The starting design was a 65-residue minibinder that lay along an exposed strand of its target, a GDSL esterase/lipase sequence from a grass (Poaceae), possibly just one domain of the protein.

Target: MRTMTAMAAALLLLAAAQAQARADPACYPRVFSFGDSLADTGNLLYLYGNDSYEAATRLPYGETYFHRATGRFSNGRLIVDFIAEALGLPFVPPYLSGRSAEDFAGGANFAVGGATALSPDFFWENGVPAFRADTVHLDMEMGWFRDLLGLLCPGDVADCMDMVSKSLFLVGEIGGNDYNLPLFYGVPFEKIHTFTPSIIAKISSTIAELVELGAKTLLVPGNLPIGCIPAYLTTNFLWMSWKICESFIMVW

Starting design: GLRIERTDDGSLLIVLDDDGKNVIKVTPPPDDESNIIFIFPTDDEVITIEVIHSPDGVDVTVYRS

Computed backbone of the complex, before any changes:
């Protein structure tokens, strides 16, 4: 009966070898993501319906990987999708999908196409009267995160801070639309450039709030290169850096 | 192009170029610290700024790749 005992031992050795070949468990069981169109996995679609962001809802957006319109500003996956895949997590659900707390156990994505760091109030007070009142911005996304924490951690702040401390935070890309939208509204670039300290302060204060809530690991992509913005504004109003566009929108 | 990988120790690896020379390893900090990693791609390089908050203060390290 050599074959039965030898085959059982071989199967156990193969299973052990396969287990040894696998990387350790991922260090981050959850991803929380904030930002704009470079990270939006469908929130804009849920917020405004198909007519508000037709480019994100039409093929080829979503076609390459999902074979459907997804509300992504990409032909396939975004950087947040690649992060989730690498960590062995489900794709990070858009917060506005209306999912239950259970569905957000692996995290949530608050990013919205067209989102700014600064609020509409800032732009109205600083010479951008045409700025839309319904523009999503970091304070709104942060408010959604706080609401989600209330859902995930009802009643025990210590457990919430522990969960937050073990999560990976992706804050951005954000701040590009703080330039792009006023430029589209006809505001001179010299005026828009004066907003940069306020944009940085808002992003910094949002990071500080997350750290106060228990965040330990935050990844913060920088703004799009300024040279890229005018080219995209004259063609199709997509506010993405040249390198990011090549990596995420035009990957084939 | 940009790639996202997981290392053998479970950390996240962000590969910023095709030859793998520009990488960012993201791993959990010690319990009393936080790590904020800013990534600024330019035409010629990626500037990474690592900001570590601890009870002893704030440490800032700049990496150019």
């Amino acid at each position: 009966m050599r074959t039965m005992t030898a085959m059982a031992a071989a199967l156990l050795l193969l299973a052990a070898a396969q287990a040894q070949a696998r990387a350790d468990p991922a260090c981050y069981p959850r991803v929380f993501s904030f930002g704009d169109s470079l990270a939006d996995t469908g929130n804009l679609l849920y917020l405004y319906g198909n007519d508000s962001y037709e480019a994100a809802t039409r093929l080829p957006y979503g076609e390459t990987y999902f074979h459907r319109a997804t509300g992504r500003f990409s032909n396939g996956r975004l950087i947040v999708d690649f992060i989730a895949e690498a960590l062995g997590l489900p794709f990070v659900p858009p917060y506005l999908s209306g999912r239950s707390a259970e569905d957000f156990a692996g995290g949530a994505n608050f990013a919205v196409g067209g989102a700014t760091a600064l609020s509409p109030d800032f732009f109205w007070e600083n010479g951008v009267p045409a700025f839309r009142a319904d523009t999503v911005h970091l304070d709104m996304e942060m408010g959604w995160f706080r609401d989600l924490l209330g859902l995930l951690c009802p009643g025990d702040v210590a457990d919430c801070m522990d969960m937050v401390s073990k999560s990976l935070f992706l804050v951005g890309e954000i701040g590009g639309n703080d330039y792009n939208l006023p430029l589209f509204y006809g505001v001179p670039f010299e005026k828009i450039h004066t907003f940069t300290p306020s944009i940085i302060a808002k992003i910094s204060s949002t990071i500080a709030e997350l750290v106060e809530l228990g965040a330990k690991t935050l990844l913060v992509p920088g703004n799009l290169p300024i040279g890229c913005i005018p080219a995209y504004l004259t063609t199709n109003f997509l506010w993405m850096s040249w390198k990011i566009c090549e990596s995420f929108i035009m990957v084939w | 192009g940009l790639r996202i990988e997981r290392t053998d120790d479970g950390s996240l690896l962000i590969v910023l170029d095709d030859d793998g020379k520009n990488v960012i390893k993201v791993t959990p900090p010690p319990d009393d610290e936080s790590n904020i990693i800013f990534i600024f791609p330019t035409d010629d390089e990626v500037i990474t700024i690592e900001v570590i908050h601890s009870p002893d203060g704030v440490d800032v390290t700049v990496y150019r790749s």

Every structure and outcome here was computed, and none was measured in an assay.

The binder's fourth strand paired with the target through backbone hydrogen bonds from Asn35, Ile37 and Ile39 to the target's Lys216, Leu218, Val220 and Gly222. Nearby, the binder's Ile4 and Leu12 rested on a helical target surface around Ile83, while its Val26 to Asp31 ran past the target's Cys27, Tyr28 and Lys216. Each variant was built on the best design so far, the incumbent, and compared with it.

The first variant carried Glu5→Val, in the first strand, where the glutamate grazed the target's Ala86. It was predicted to attach about as firmly as the starting design and was not kept. Valine also only grazed Ala86, and the binder's Ile4 lost contact with the target's Phe82. The charge here seemed to matter little.

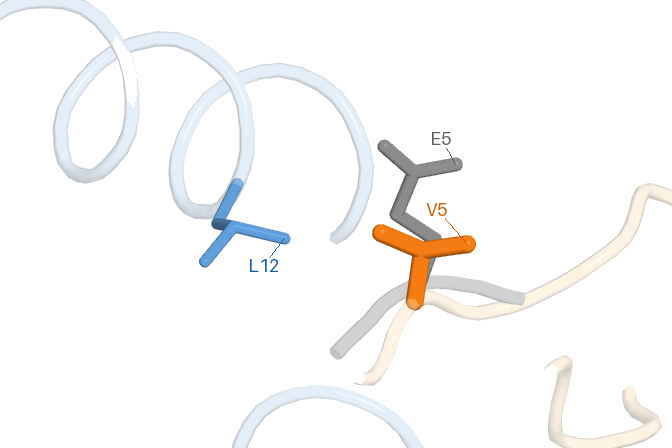
Glu5→Val near the target's Leu12, with the old side chain gray, the new one orange and target residues blue. The close-ups each come from a single predicted structure, whose polar contacts are dashed; the text follows the consensus of the predictions, so the two can differ.

Asp8→Asn, Leu12→Val, Ile37→Leu and Asp43→Ser came together. Asp8 brushed the target's Asp24, Leu12 rested on its Ile83 and Leu87, and Ile37 paired with its strand and lay against Leu219. Asp43 had no lasting contact. Computationally, this variant bound far less favorably than the incumbent, and no reliable pose emerged. Shortening Leu12 may have left a gap, and leucine favors strands less than isoleucine does, but neither mutation was tested alone.

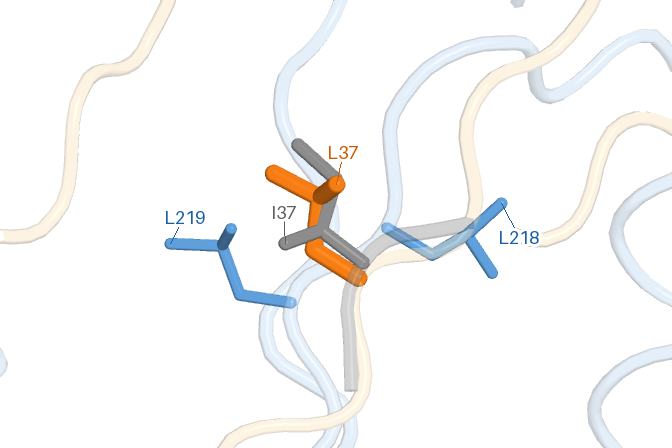
Ile37→Leu beside the target's Leu218 and Leu219.

Another variant combined Asp8→Val, Pro28→Phe, Ile36→Trp and Thr42→Tyr. Asp8 skimmed the target's Asp24, Pro28 sat against its Cys27 and Tyr28, Ile36 touched its Leu218, and Thr42 stood clear. Predicted binding was severely impaired. The model could not place the binder with confidence. Large aromatic rings may have crowded the interface, though no single mutation could be blamed.

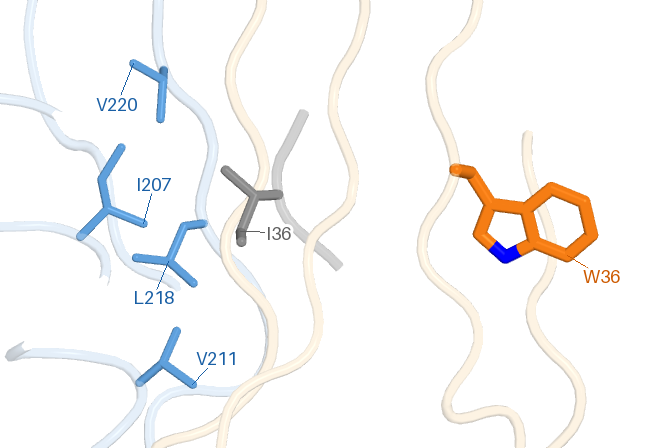
Ile36→Trp laid onto the incumbent's pose, among the target's Ile207, Val211, Leu218 and Val220.

Pro28→Ile on its own replaced the loop proline that lay against the target's Cys27 and Tyr28. This binder was expected to attach less firmly. It took a different pose, with Ile28 against the target's Trp252. Proline restricts the backbone, so it probably held the loop in a shape that another hydrophobic residue could not maintain.

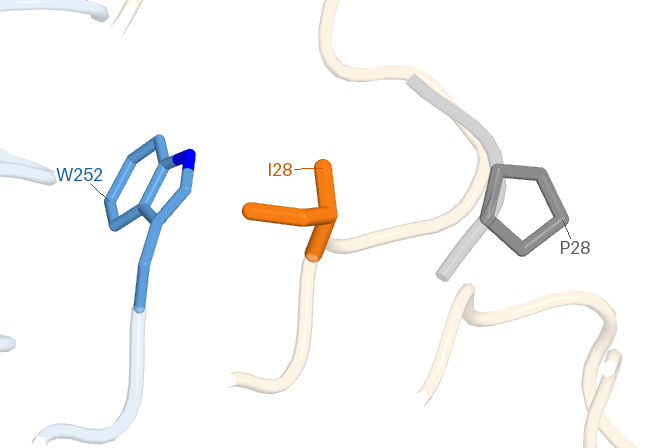
Pro28→Ile and the target's Trp252, with the old binder laid onto the variant's pose.

His53→Ile altered a fifth-strand residue that had no steady contact with the target. In the calculations it bound more favorably, and it became the incumbent. Ile53 did not engage the target either. Elsewhere, the binder's Ser34 gained packing on the target's Val211 and a hydrogen bond to the backbone of Ala215, and its Phe40 reached the target's Asn223. Isoleucine suits strands and may have steadied the fold, making the benefit indirect.

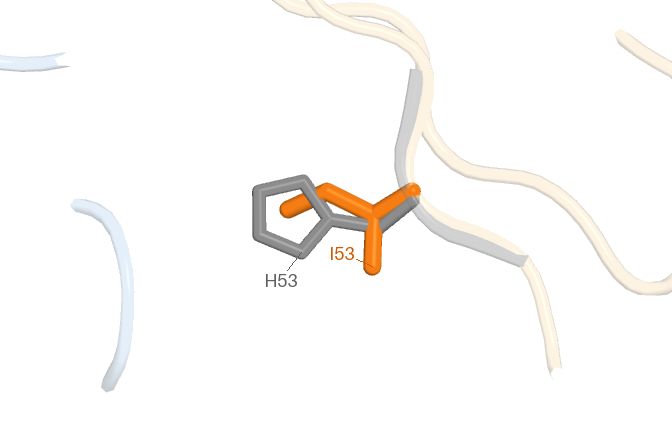
His53→Ile, with no target residue close enough to draw.

Ser34→Val then changed that serine, which touched the target's Val211 and Lys216 and hydrogen-bonded to Ala215. Modelled binding improved, and the mutation was carried forward. Valine gave up the hydrogen bond but kept the packing. The binder's Phe40 picked up the target's Trp252, while its Ile36 lost the target's Ile207. A nonpolar, strand-favoring residue probably suited Val211 and the hydrocarbon stem of Lys216 better than a hydroxyl did.

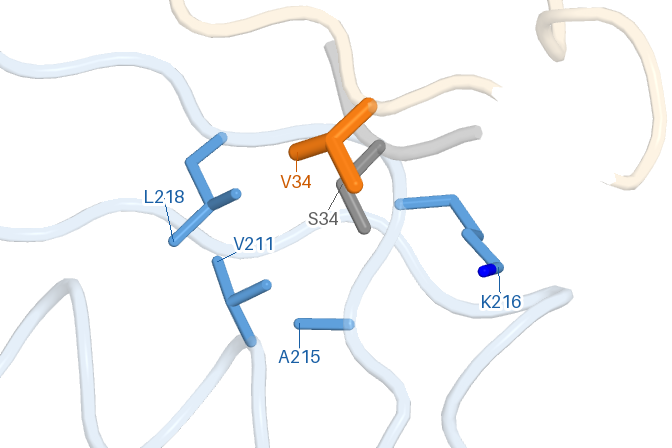
Ser34→Val among the target's Val211, Ala215, Lys216 and Leu218.

Glu50→Lys reversed a charge in the fifth strand, where the glutamate made no lasting target contact. The variant was predicted to hold with much the same firmness, so the incumbent stayed. Lysine found no partner, which likely explained the indifference. The binder's Ile49 gained the target's Pro230, and its Phe40 lost Trp252.

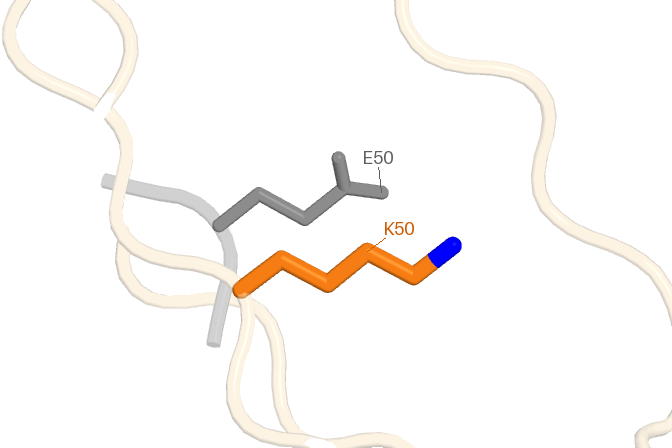
Glu50→Lys, with no target residue in range.

Thr61→Asp added a charge in the sixth strand, at another position without a steady partner on the target. Computationally, it bound comparably to the incumbent and was set aside. Aspartate also stayed off the target. The binder's Phe40 again left the target's Trp252, suggesting that this contact was dispensable.

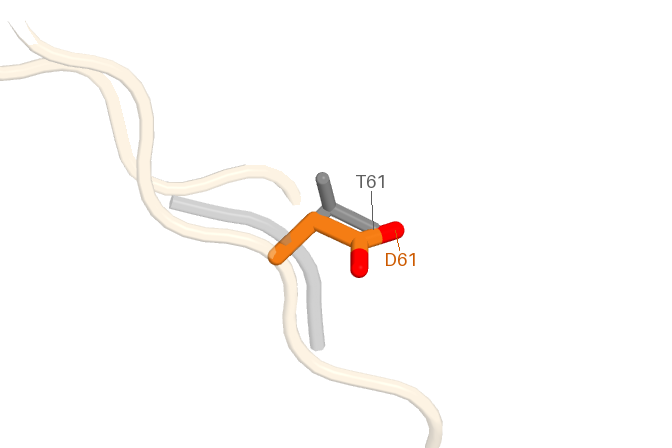
Thr61→Asp, with no target residue near enough to show.

Ser11→Thr, Val34→Ile, Asn35→Leu and Glu50→Ala were tried together. Ser11 brushed the target's Cys27, Val34 met its Val211 and Lys216, Asn35 bonded to the backbone of its Lys216 and Leu218, and Glu50 was free. Predicted binding was preserved, and the incumbent remained. The new residues kept those contacts, as could be expected at position 35, where the bonds came from the backbone. The binder's Ile39 gained the target's Pro221, but its Gly10, Leu12 and Val26 lost the target's Cys27, Ile83 and Leu219, respectively. Gains and losses may have cancelled.

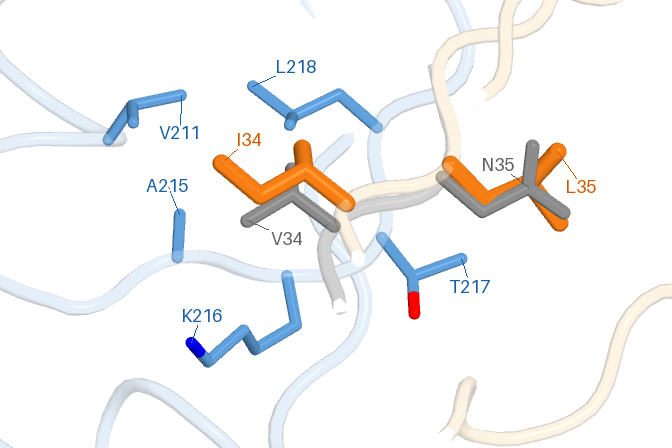
Val34→Ile and Asn35→Leu beside the target's Val211 and Ala215 through Leu218.

Ile24→Val trimmed a third-strand residue with no regular target contact. The binder was expected to attach about as firmly, and the mutation was not adopted at this point. Valine likewise stayed clear and presumably supported the strand equally well, although the binder's Phe40 lost the target's Phe248.

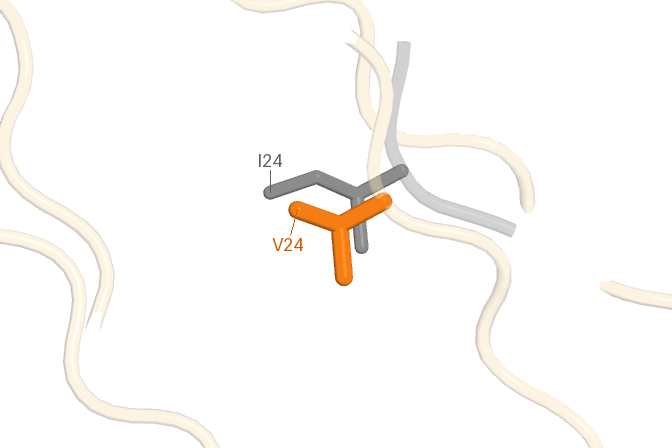
Ile24→Val, with no target residue close enough to draw.

Val26→Ile enlarged a third-strand residue lying against the target's Tyr28 and Leu219. In the model it bound on a par with the incumbent, which was retained. Isoleucine touched the same residues, so the site apparently had room for an extra carbon without rewarding it.

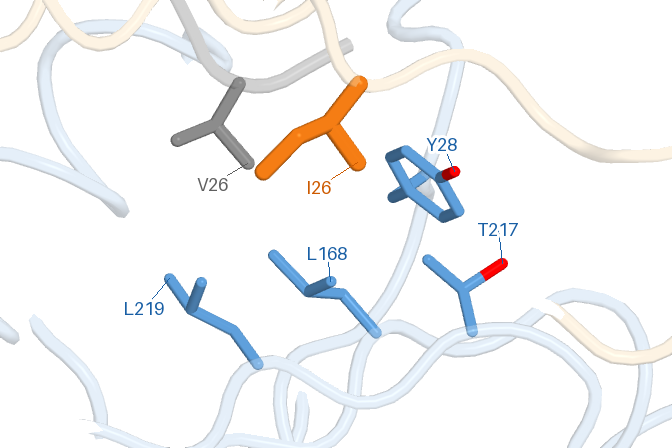
Val26→Ile among the target's Tyr28, Leu168, Thr217 and Leu219.

Asp8→His, Ile14→Trp, Val26→Ile and Pro28→Ile formed the next variant. Asp8 grazed the target's Asp24, Ile14 touched its Leu219, Val26 its Tyr28 and Leu219, and Pro28 its Cys27 and Tyr28. Computed binding was greatly impaired. The pose changed: His8 and Trp14 made no steady contact, Ile26 moved to the target's Ser204, Ile207 and Ala208, and Ile28 to its Val211. Losing Pro28 had already hurt alone and probably contributed, perhaps compounded by tryptophan's bulk.

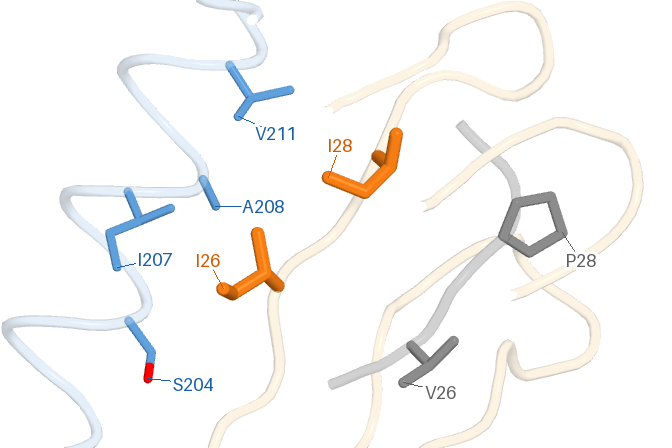
Val26→Ile and Pro28→Ile, with the old binder laid onto the variant's pose, near the target's Ser204, Ile207, Ala208 and Val211.

Ile36→Val shortened a residue of the pairing strand that rested on the target's Leu218. The variant was predicted to attach with similar firmness and was not kept. Valine touched Leu218 and also the target's Ile207. Either branched side chain seemed adequate for this hydrophobic patch.

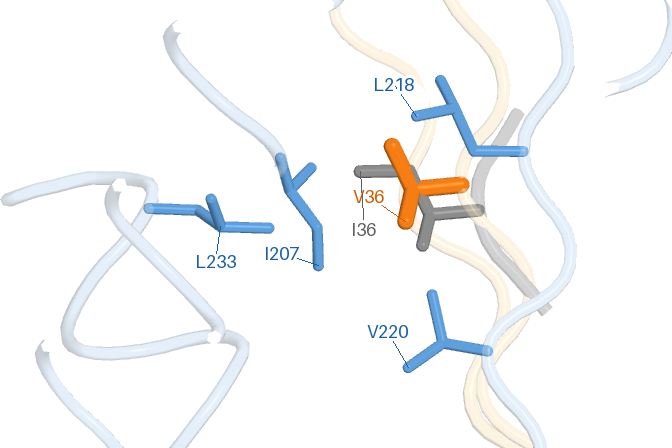
Ile36→Val among the target's Ile207, Leu218, Val220 and Leu233.

Pro29→Gln replaced the other proline of the adjacent pair, which lay against the target's Lys216. Computationally, the variant bound much less favorably than the incumbent, with no dependable pose. Because the mutation came alone, the loss could be assigned to it. Flexible, polar glutamine probably sacrificed both the ring's packing and the shape of the loop leading into the pairing strand.

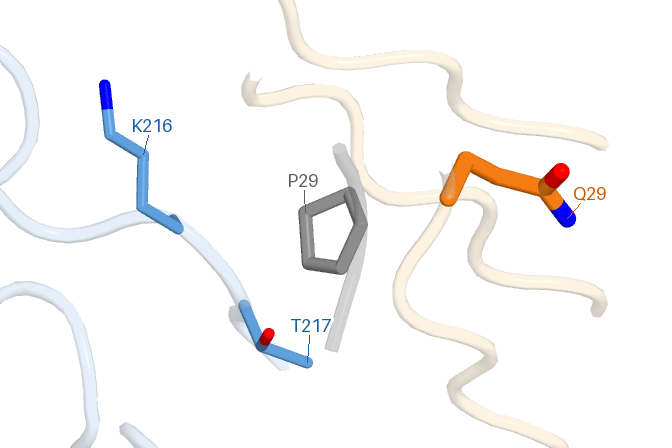
Pro29→Gln laid onto the incumbent's pose, beside the target's Lys216 and Thr217.

Leu2→Phe, Asp9→Asn, Val26→Ile and Glu33→Trp were combined. On the target, Leu2 barely reached Ile79, Asp9 brushed Asp24, Pro25 and Cys27, Val26 met Tyr28 and Leu219, and Glu33 grazed Lys216. Predicted binding was impaired. Phe2 settled against Ile79, Asn9 lost touch, Ile26 kept its partners and Trp33 only grazed Lys216. The binder's Ile49 gained the target's Pro230, while its Leu12 and Phe40 lost Ile83 and Trp252. Val26→Ile had been neutral alone, which pointed toward the other mutations, but the contacts did not settle the cause.

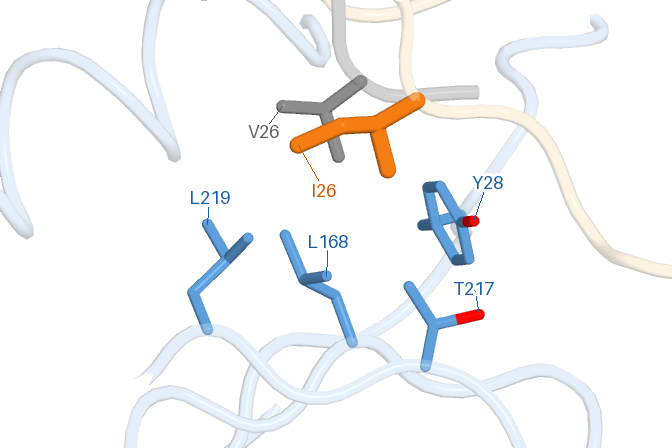
Val26→Ile beside the target's Tyr28, Leu168, Thr217 and Leu219.

Ile24→Val, Ile37→Val, Thr48→Val and Thr61→Asp came together. Of the old residues only Ile37 steadily engaged the target, bonding to the backbone of Leu218 and Val220 and resting on Leu219. This binder was predicted to attach more firmly and became the incumbent. Val37 kept those contacts, and the other new residues stayed off the target. The binder's Leu12 and Phe40 lost the target's Ile83 and Trp252, so the contacts did not explain the gain. Ile24→Val and Thr61→Asp had each been neutral alone. The strand-favoring valines at 37 and 48 were therefore plausible contributors, though neither was isolated.

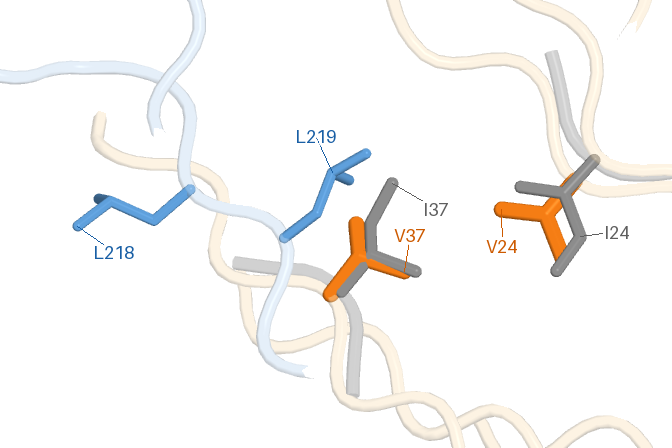
Ile37→Val and Ile24→Val, with the target's Leu218 and Leu219.

That variant was the best overall, carrying Ile24→Val, Ser34→Val, Ile37→Val, Thr48→Val, His53→Ile and Thr61→Asp. Its predicted binding was far better than the starting design's, and its interface was modelled with confidence.

Final design: GLRIERTDDGSLLIVLDDDGKNVVKVTPPPDDEVNIVFIFPTDDEVIVIEVIISPDGVDVDVYRS

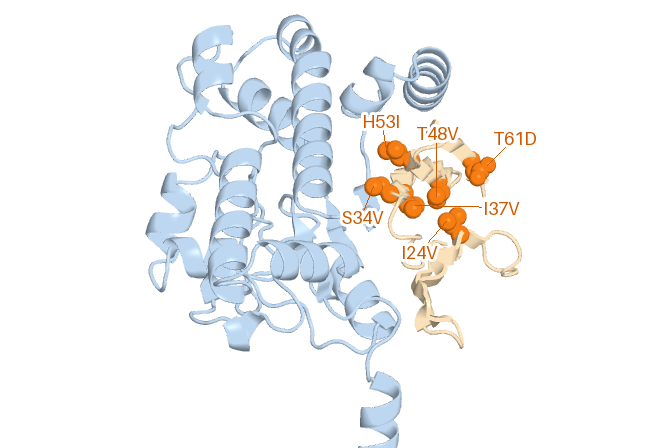
The whole final complex, with the target pale blue, the binder pale orange and side chains that differ from the start as orange spheres.

Taken together, the predictions favored a binder that paired its residues 35, 37 and 39 with the target's backbone from Lys216 to Gly222. Along that strand they favored branched hydrophobic side chains: valine over serine at 34, isoleucine or valine at 36, and, in the best design, valine at 37. Valine or isoleucine at binder position 26 suited the target's Tyr28 and Leu219.

Nonpolar residues lined the rest of the final interface, although most were never varied. The binder's Ile4 and Leu12 covered the target's Phe82, Ile83 and Leu87, and its Phe38 and Phe40 lay against the target's Val220, Ile226, Ile229, Pro230 and Phe248. The binder's Ile49, Val58 and Val60 met the target's surface from Phe237 to Phe248. Away from the interface, isoleucine was favored at binder position 53, and charge changes at 50 and 61 were tolerated.

Above all, the predictions favored keeping the binder's Pro28 and Pro29. More tentatively, they argued against adding bulky aromatics at 14, 33 or 36, or replacing Asp8, since those mutations appeared only in combinations that fared poorly.